Minibinder variants against the Methanobrevibacter hydrogenase maturation peptidase HycI

Target sequence (HycI): MIILGIGNELKCDDGVGPFVIDELKDLENPNLIIIDGKTVPENFTGKIRKEQPSHVILVDACLMGCKPGEFKIVDKDDFVNIGISTHSMSLSYFVKYLERDNDFKIIFVGIEPESMDYSDKPTPTVQKGAYKFINILKEIL

Starting binder sequence: PSPRERRQRRRNRIIRLLVRLYVLKHGLPIDVDALDDAEVAAVAEALGRRDPSFATARRFGLAAV

Modelled complex:
């Protein structure tokens, strides 16, 4: 299994993907690879393919029309429609590229942002939401 | 879809994710992707009865959605 965080750490809640990755790094083992993709997740496609994972979990900020800090596991069919205003075109292309020649399943976890202003940390609201997801994973992984 | 239906879909997705992660970690011979949502919920209930850590994760996951 691979967990890949995506986002810009310099744009507040757009850094929530990398924020989640930093909190999960201690859980890494031979069966769980954790990648901080930052703004260049496409740079890791070679590594993802070499690892031959069963699943790839993508974690990113996504405008989903819910409360800031809420997270959702997003269906593939809804994937293009969620995040259209912030990330959807680049991320949709990346997902399509990953799926082209691979049998692994992609799971998208979107976290609703509060602010995309210049800041090196997510807002407290989004950090709280991210910890709800992180704590669930820590109970299982 | 209604607000109730949307919440049920979110619940189903998080439970499926939790079961998938657990099956992968413990090497269980379950093809979760071949199961419908009712079957996944039954597996999740059975896992929660046998493993307190799974029961805790399921409770937190359902409270978050």
């Amino acid at each position: 299994m691979i967990i890949l965080g995506i986002g810009n750490e310099l744009k507040c809640d757009d850094g929530v993907g990398p924020f989640v990755i930093d909190e999960l790094k201690d859980l890494e083992n031979p069966n769980l690879i954790i990648i901080d993709g930052k703004t260049v997740p496409e740079n890791f496609t070679g590594k993802i393919r070499k690892e031959q994972p069963s699943h790839v979990i993508l974690v990113d900020a996504c405008l989903m029309g819910c409360k800031p800090g809420e997270f959702k596991i997003v269906d593939k069919d809804d994937f293009v429609n969620i995040g259209i205003s912030t990330h959807s075109m680049s991320l949709s292309y990346f997902v399509k590229y990953l799926e082209r020649d691979n049998d692994f399943k992609i799971i998208f976890v979107g976290i609703e942002p509060e602010s995309m202003d210049y800041s090196d940390k997510p807002t407290p609201t989004v950090q709280k939401g991210a910890y709800k997801f992180i704590n669930i994973l820590k109970e299982i992984l | 879809p209604s607000p109730r239906e949307r919440r049920q879909r979110r619940r189903n997705r998080i439970i499926r994710l939790l079961v998938r992660l657990y099956v992968l970690k413990h090497g269980l011979p379950i093809d979760v992707d071949a199961l419908d949502d009712a079957e996944v919920a039954a597996v999740a209930e059975a896992l929660g009865r046998r493993d307190p850590s799974f029961a805790t994760a399921r409770r937190f996951g359902l409270a978050a959605v």

All structures and binding effects described here were model predictions, and experiments might show something different.

The first variant carried L18->Y in helix 1 of the binder and was predicted to hold the target more weakly. Neither the leucine nor the tyrosine version could be placed reliably on the target, so no contacts explained the cost of the larger, more polar side chain. The starting design remained the running best.

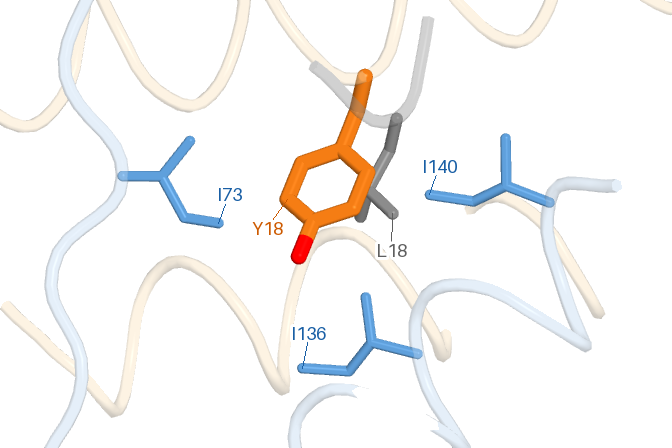
Binder edit L18->Y, with the old side chain in gray, the new one in orange and target residues I73, I136 and I140 in blue. Throughout, dashed lines are the polar contacts of just the one model drawn; the discussion ignores those that don't recur across predictions.

After R20->D, also in helix 1, the binder was expected to bind tighter. Its placement had been uncertain with arginine, whereas the aspartate lay against target H55 and formed a salt bridge with target K105. Reversing the charge probably turned repulsion from that lysine into attraction. This variant became the running best.

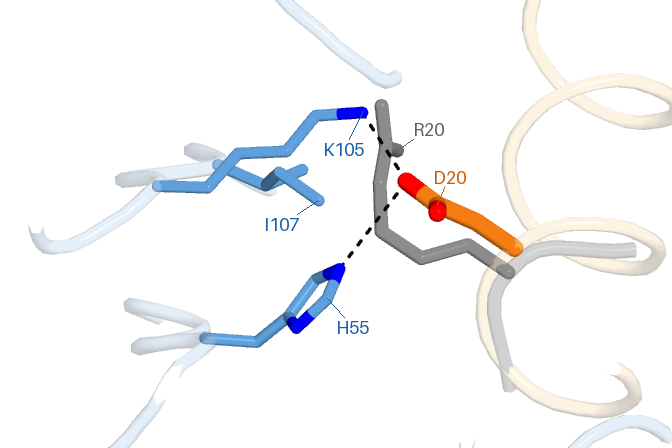
R20->D with target H55, K105 and I107.

With L21->N, the binder ranked far below the running best in predicted binding. The helix 1 leucine had nestled among target M1, I57, I140 and L141, and with asparagine no reliable pose remained. A polar amide was presumably a poor partner for this hydrophobic patch, and leucine stayed.

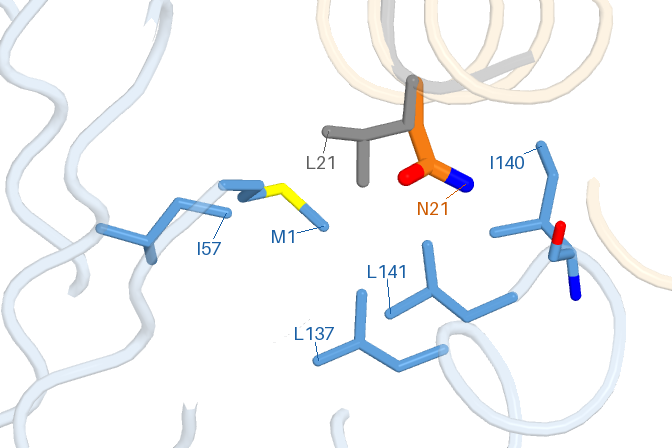
L21->N laid onto the earlier design's pose, with target M1, I57, L137, I140 and L141.

Variant L17->M gave a predicted affinity gain and was carried forward. In helix 1, leucine had touched only target I73, while methionine also reached I107 and F133, probably because its longer, flexible chain extended farther into the nonpolar surface. Nearby, binder I14, L21 and Y22 lost some packing, D20 settled against target K105, and binder R10 came close to the similarly charged target K72.

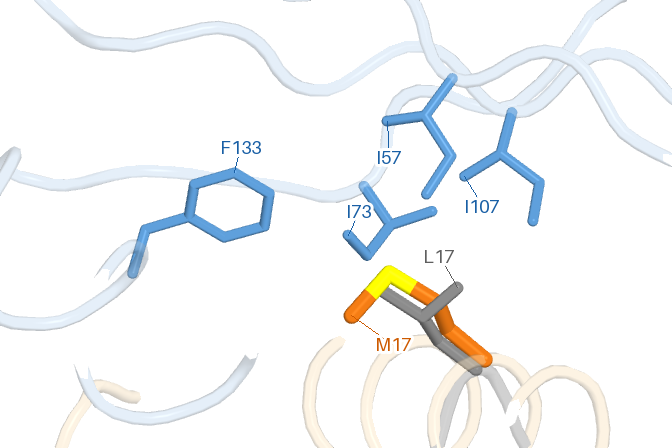
L17->M with target I57, I73, I107 and F133.

Adopting S53->R in helix 3 was predicted to weaken the hold on the target. Serine had only grazed target E139 and I140. Arginine formed a salt bridge with E139 and hydrogen bonds to the backbone of target K138 and E139. These seemingly favorable contacts did not explain the loss, and serine was retained.

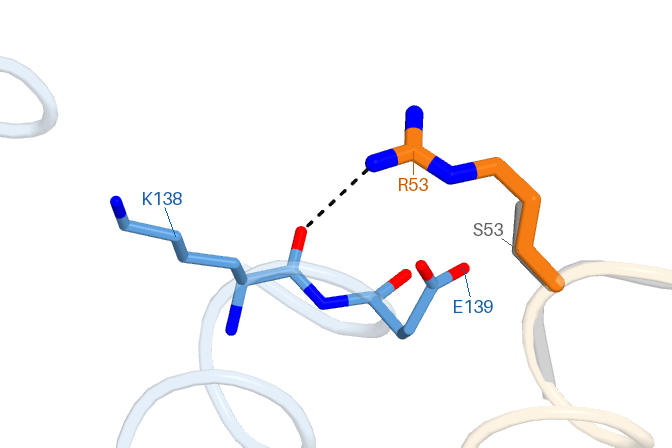
S53->R with target K138 and E139.

After F60->L in helix 3, the binder likely bound tighter, according to the model, and the edit was kept. Phenylalanine had rested on target N135, I136 and E139, whereas leucine touched just I136. The smaller side chain may have preserved the useful hydrophobic contact without crowding the polar neighbors.

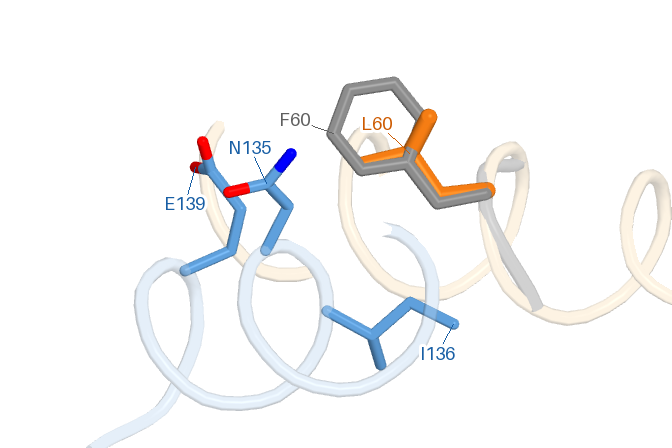
F60->L with target N135, I136 and E139.

With S53->R tried again, now alongside L60, the binder was predicted to rank below the running best. Arginine once more replaced serine's marginal contact with a salt bridge to target E139 and backbone hydrogen bonds to K138 and E139. The loss remained unexplained, and the edit was dropped.

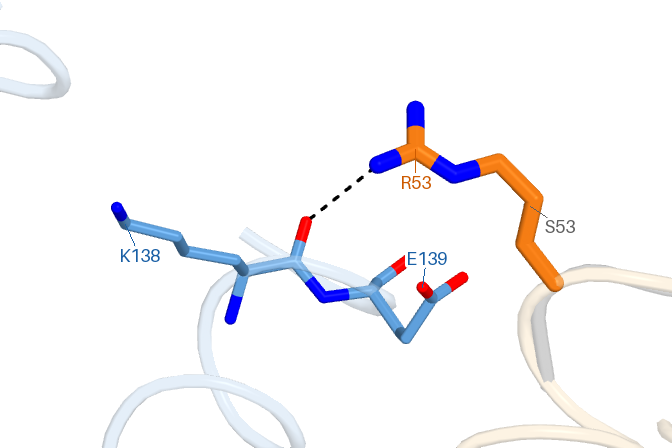
S53->R in the L60 design, with target K138 and E139.

Variant L21->F left predicted affinity about level. The ring kept leucine's contacts with target M1, I57 and I140 and added I107, L137 and L141, but binder M17 lost its packing against target I107, as did binder D20 against target K105. The gains and losses may have cancelled, and leucine stayed.

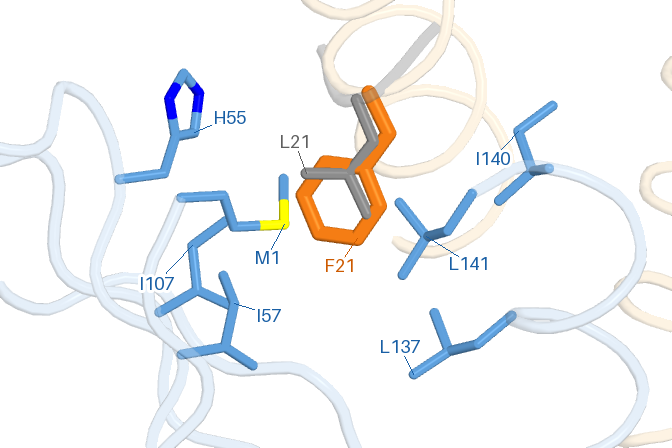
L21->F with target M1, H55, I57, I107, L137, I140 and L141.

Had T56->H been adopted in helix 3, the target would have been held more weakly, by prediction. Both side chains leaned on target E139, and histidine added a hydrogen bond to it. The contacts offered no clear reason for the decline.

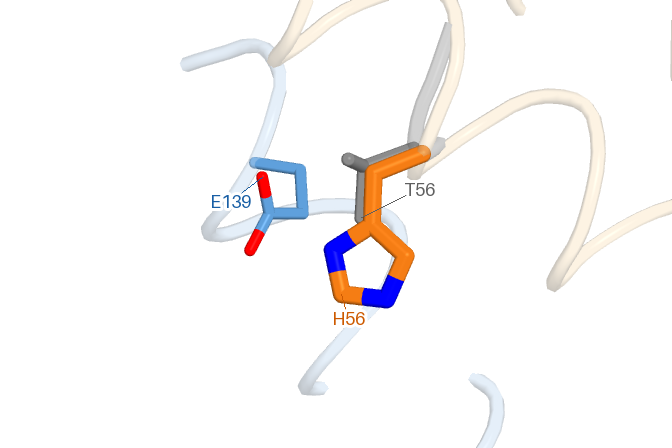
T56->H with target E139.

After R10->W in helix 1, the binder was expected to bind much as before. Tryptophan kept the packing against target K72 without arginine's positive charge, and binder R13 gained a hydrogen bond to the backbone of target I73. Some cost of the bulky ring may have offset these benefits. The edit was not kept.

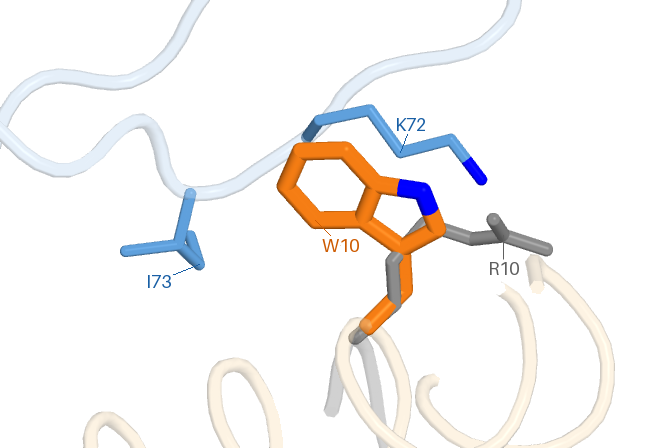
R10->W with target K72 and I73.

With S53->E, the binder fell far below the running best in computed binding. Like serine, glutamate only skimmed target E139 and I140. Placing a negative charge near E139 without a compensating interaction was a plausible cause, and the variant was set aside.

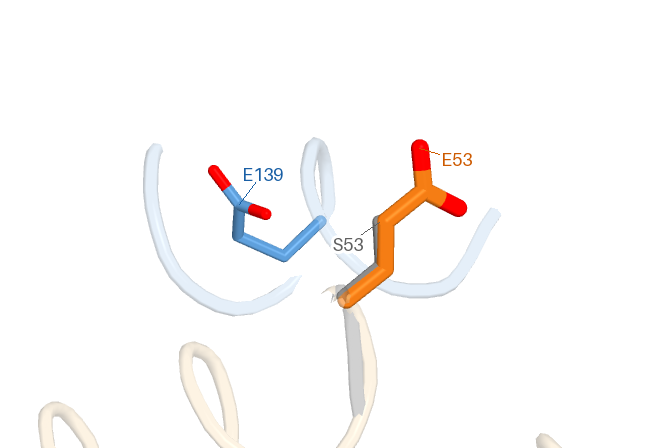
S53->E with target E139.

Variant S53->Y brought a predicted affinity loss. Tyrosine lay against target E139, which serine had hardly reached. Covering a charged group with a ring may have hindered its hydration, though the contacts did not establish this. Serine stayed.

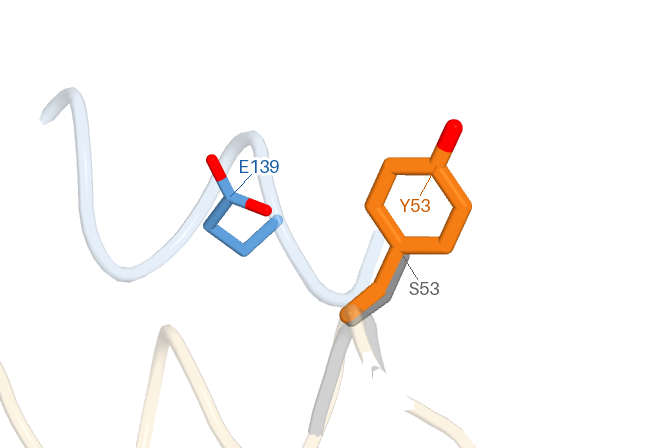
S53->Y with target E139.

Adopting A64->I in helix 3 was predicted to loosen the hold on the target greatly. Alanine had sat against target F71, and isoleucine touched both F71 and K132. The site probably had too little room for a branched side chain, which also favors a helix less than alanine does. The running best was unchanged.

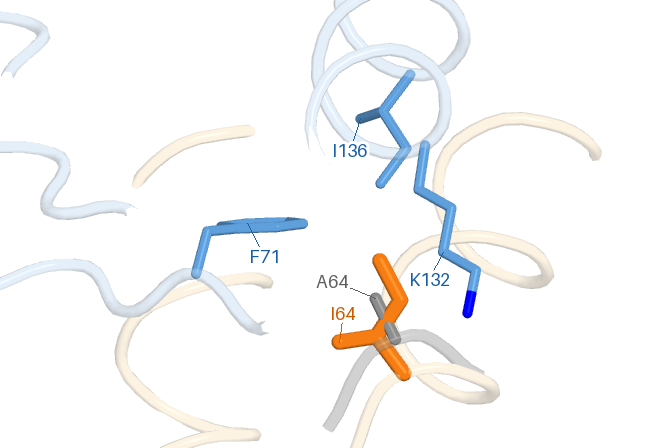
A64->I with target F71, K132 and I136.

After R10->Q, the binder was modelled as binding tighter and became the running best. Glutamine still lay against target K72 but lacked arginine's repelling charge, and both it and binder R13 gained hydrogen bonds to the backbone of target I73. Since tryptophan had also removed the charge, glutamine's own hydrogen bond or smaller size probably made the difference.

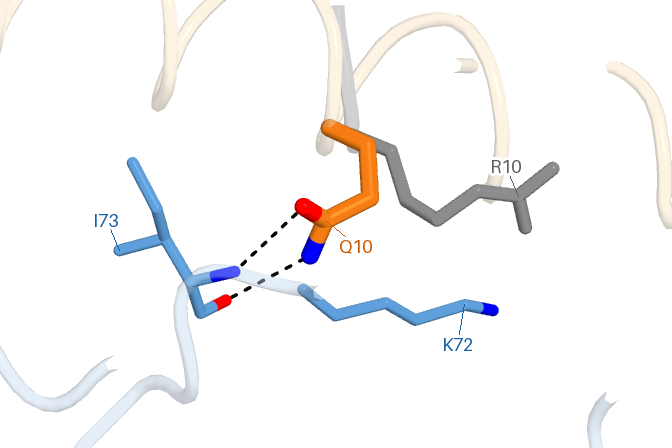
R10->Q with target K72 and I73.

With S53->R added to the Q10 design, the binder ranked alongside the running best in predicted binding. Where serine made little contact, arginine again paired with target E139 and bonded to the backbone of K138 and E139. Those contacts did not show why it was now tolerated, and serine was retained.

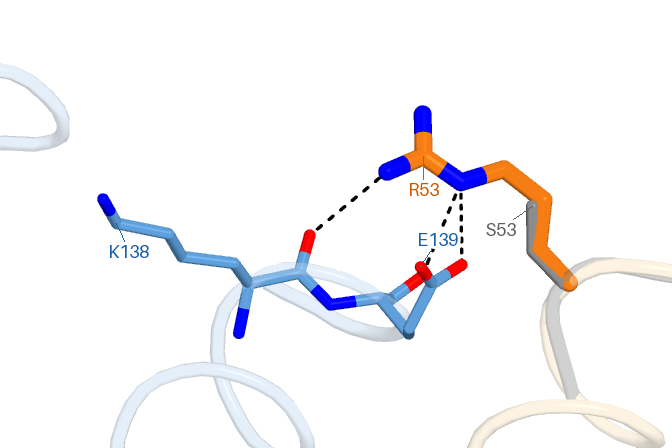
S53->R in the Q10 design, with target K138 and E139.

Variant M17->F came out near parity in predicted affinity. Phenylalanine added target I57 and L137 to methionine's contacts with I73, I107 and F133, but binder Q10 and R13 lost their hydrogen bonds to the I73 backbone. Broader packing apparently came at the expense of polar anchoring, and methionine stayed.

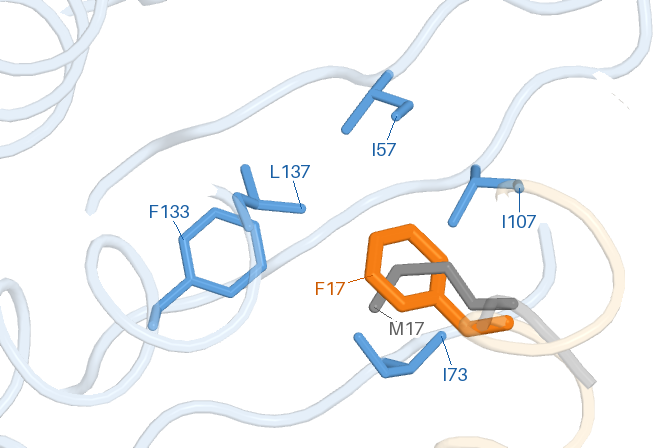
M17->F with target I57, I73, I107, F133 and L137.

Adopting L24->A in helix 1 was predicted to tighten the hold on the target. Leucine had pressed on target M1 and H55, which alanine scarcely reached. Binder L21 now contacted H55, and binder K25 hydrogen-bonded to the backbone of target I140, although binder I14 lost touch with target I73. Trimming the side chain may have let its neighbors seat better. The edit was carried forward.

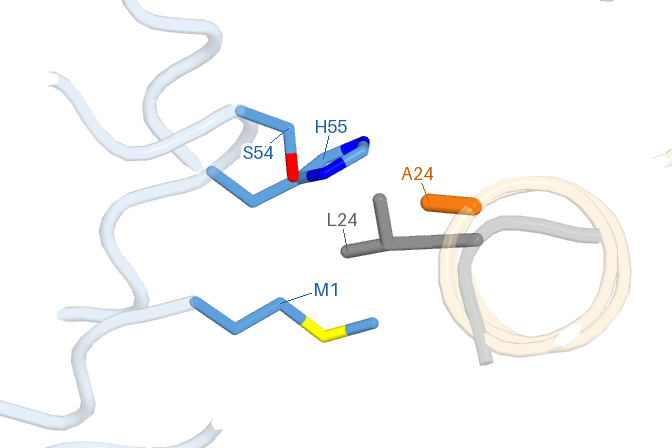
L24->A with target M1, S54 and H55.

After D33->S in a binder loop, binding was expected to stay about the same. Aspartate had formed a salt bridge with target K105, which serine merely brushed. That bridge may have mattered little because binder D20 paired with the same lysine. Aspartate was retained.

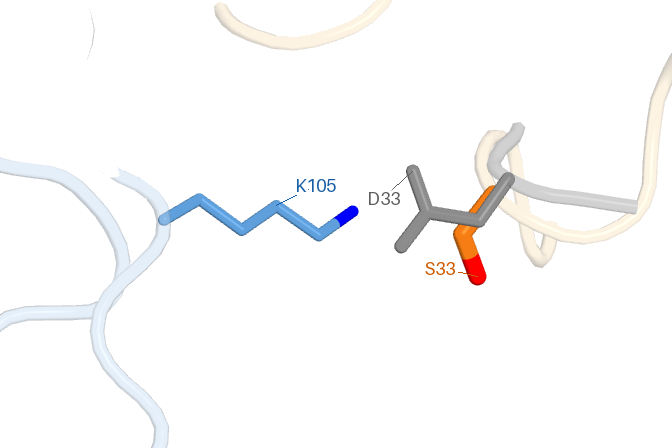
D33->S with target K105.

The best design overall combined R10->Q, L17->M, R20->D, L24->A and F60->L. It ranked far above the start in predicted binding, and its interface was modelled with confidence.

Final binder sequence: PSPRERRQRQRNRIIRMLVDLYVAKHGLPIDVDALDDAEVAAVAEALGRRDPSFATARRLGLAAV

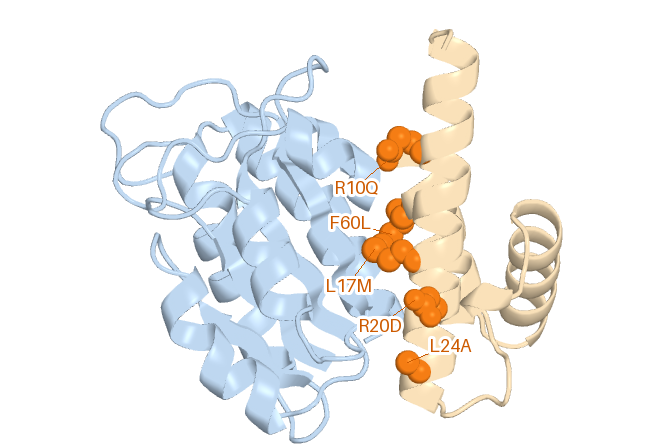
The final complex, with the target in pale blue, the binder in pale orange and side chains that differ from the start as orange spheres.

The predictions favored a binder whose helix 1 laid hydrophobic side chains on the target's nonpolar surface. Binder M17 met target I73, I107 and F133, binder L18 met I140, and binder L21 met M1, H55, I57 and I140. Phenylalanine was tolerated at 17 or 21, but asparagine at 21 and tyrosine at 18 were disfavored. Around this core, the preferred binder had an acid at 20 facing target K105, a small residue at 24, and a neutral hydrogen-bonding residue at 10 beside target K72. Binder R13 added salt bridges to target D75 and D78, and binder K25 bonded to the target's C-terminal backbone, though neither was varied.

On helix 3, the predictions favored modest side chains: leucine at 60 against target N135 and I136, alanine at 64 against target F71, and serine at 53 and threonine at 56 near target E139. Extra contacts with E139 brought no predicted benefit, and the changes most to be avoided on this helix were a negative charge at 53 and branched bulk at 64.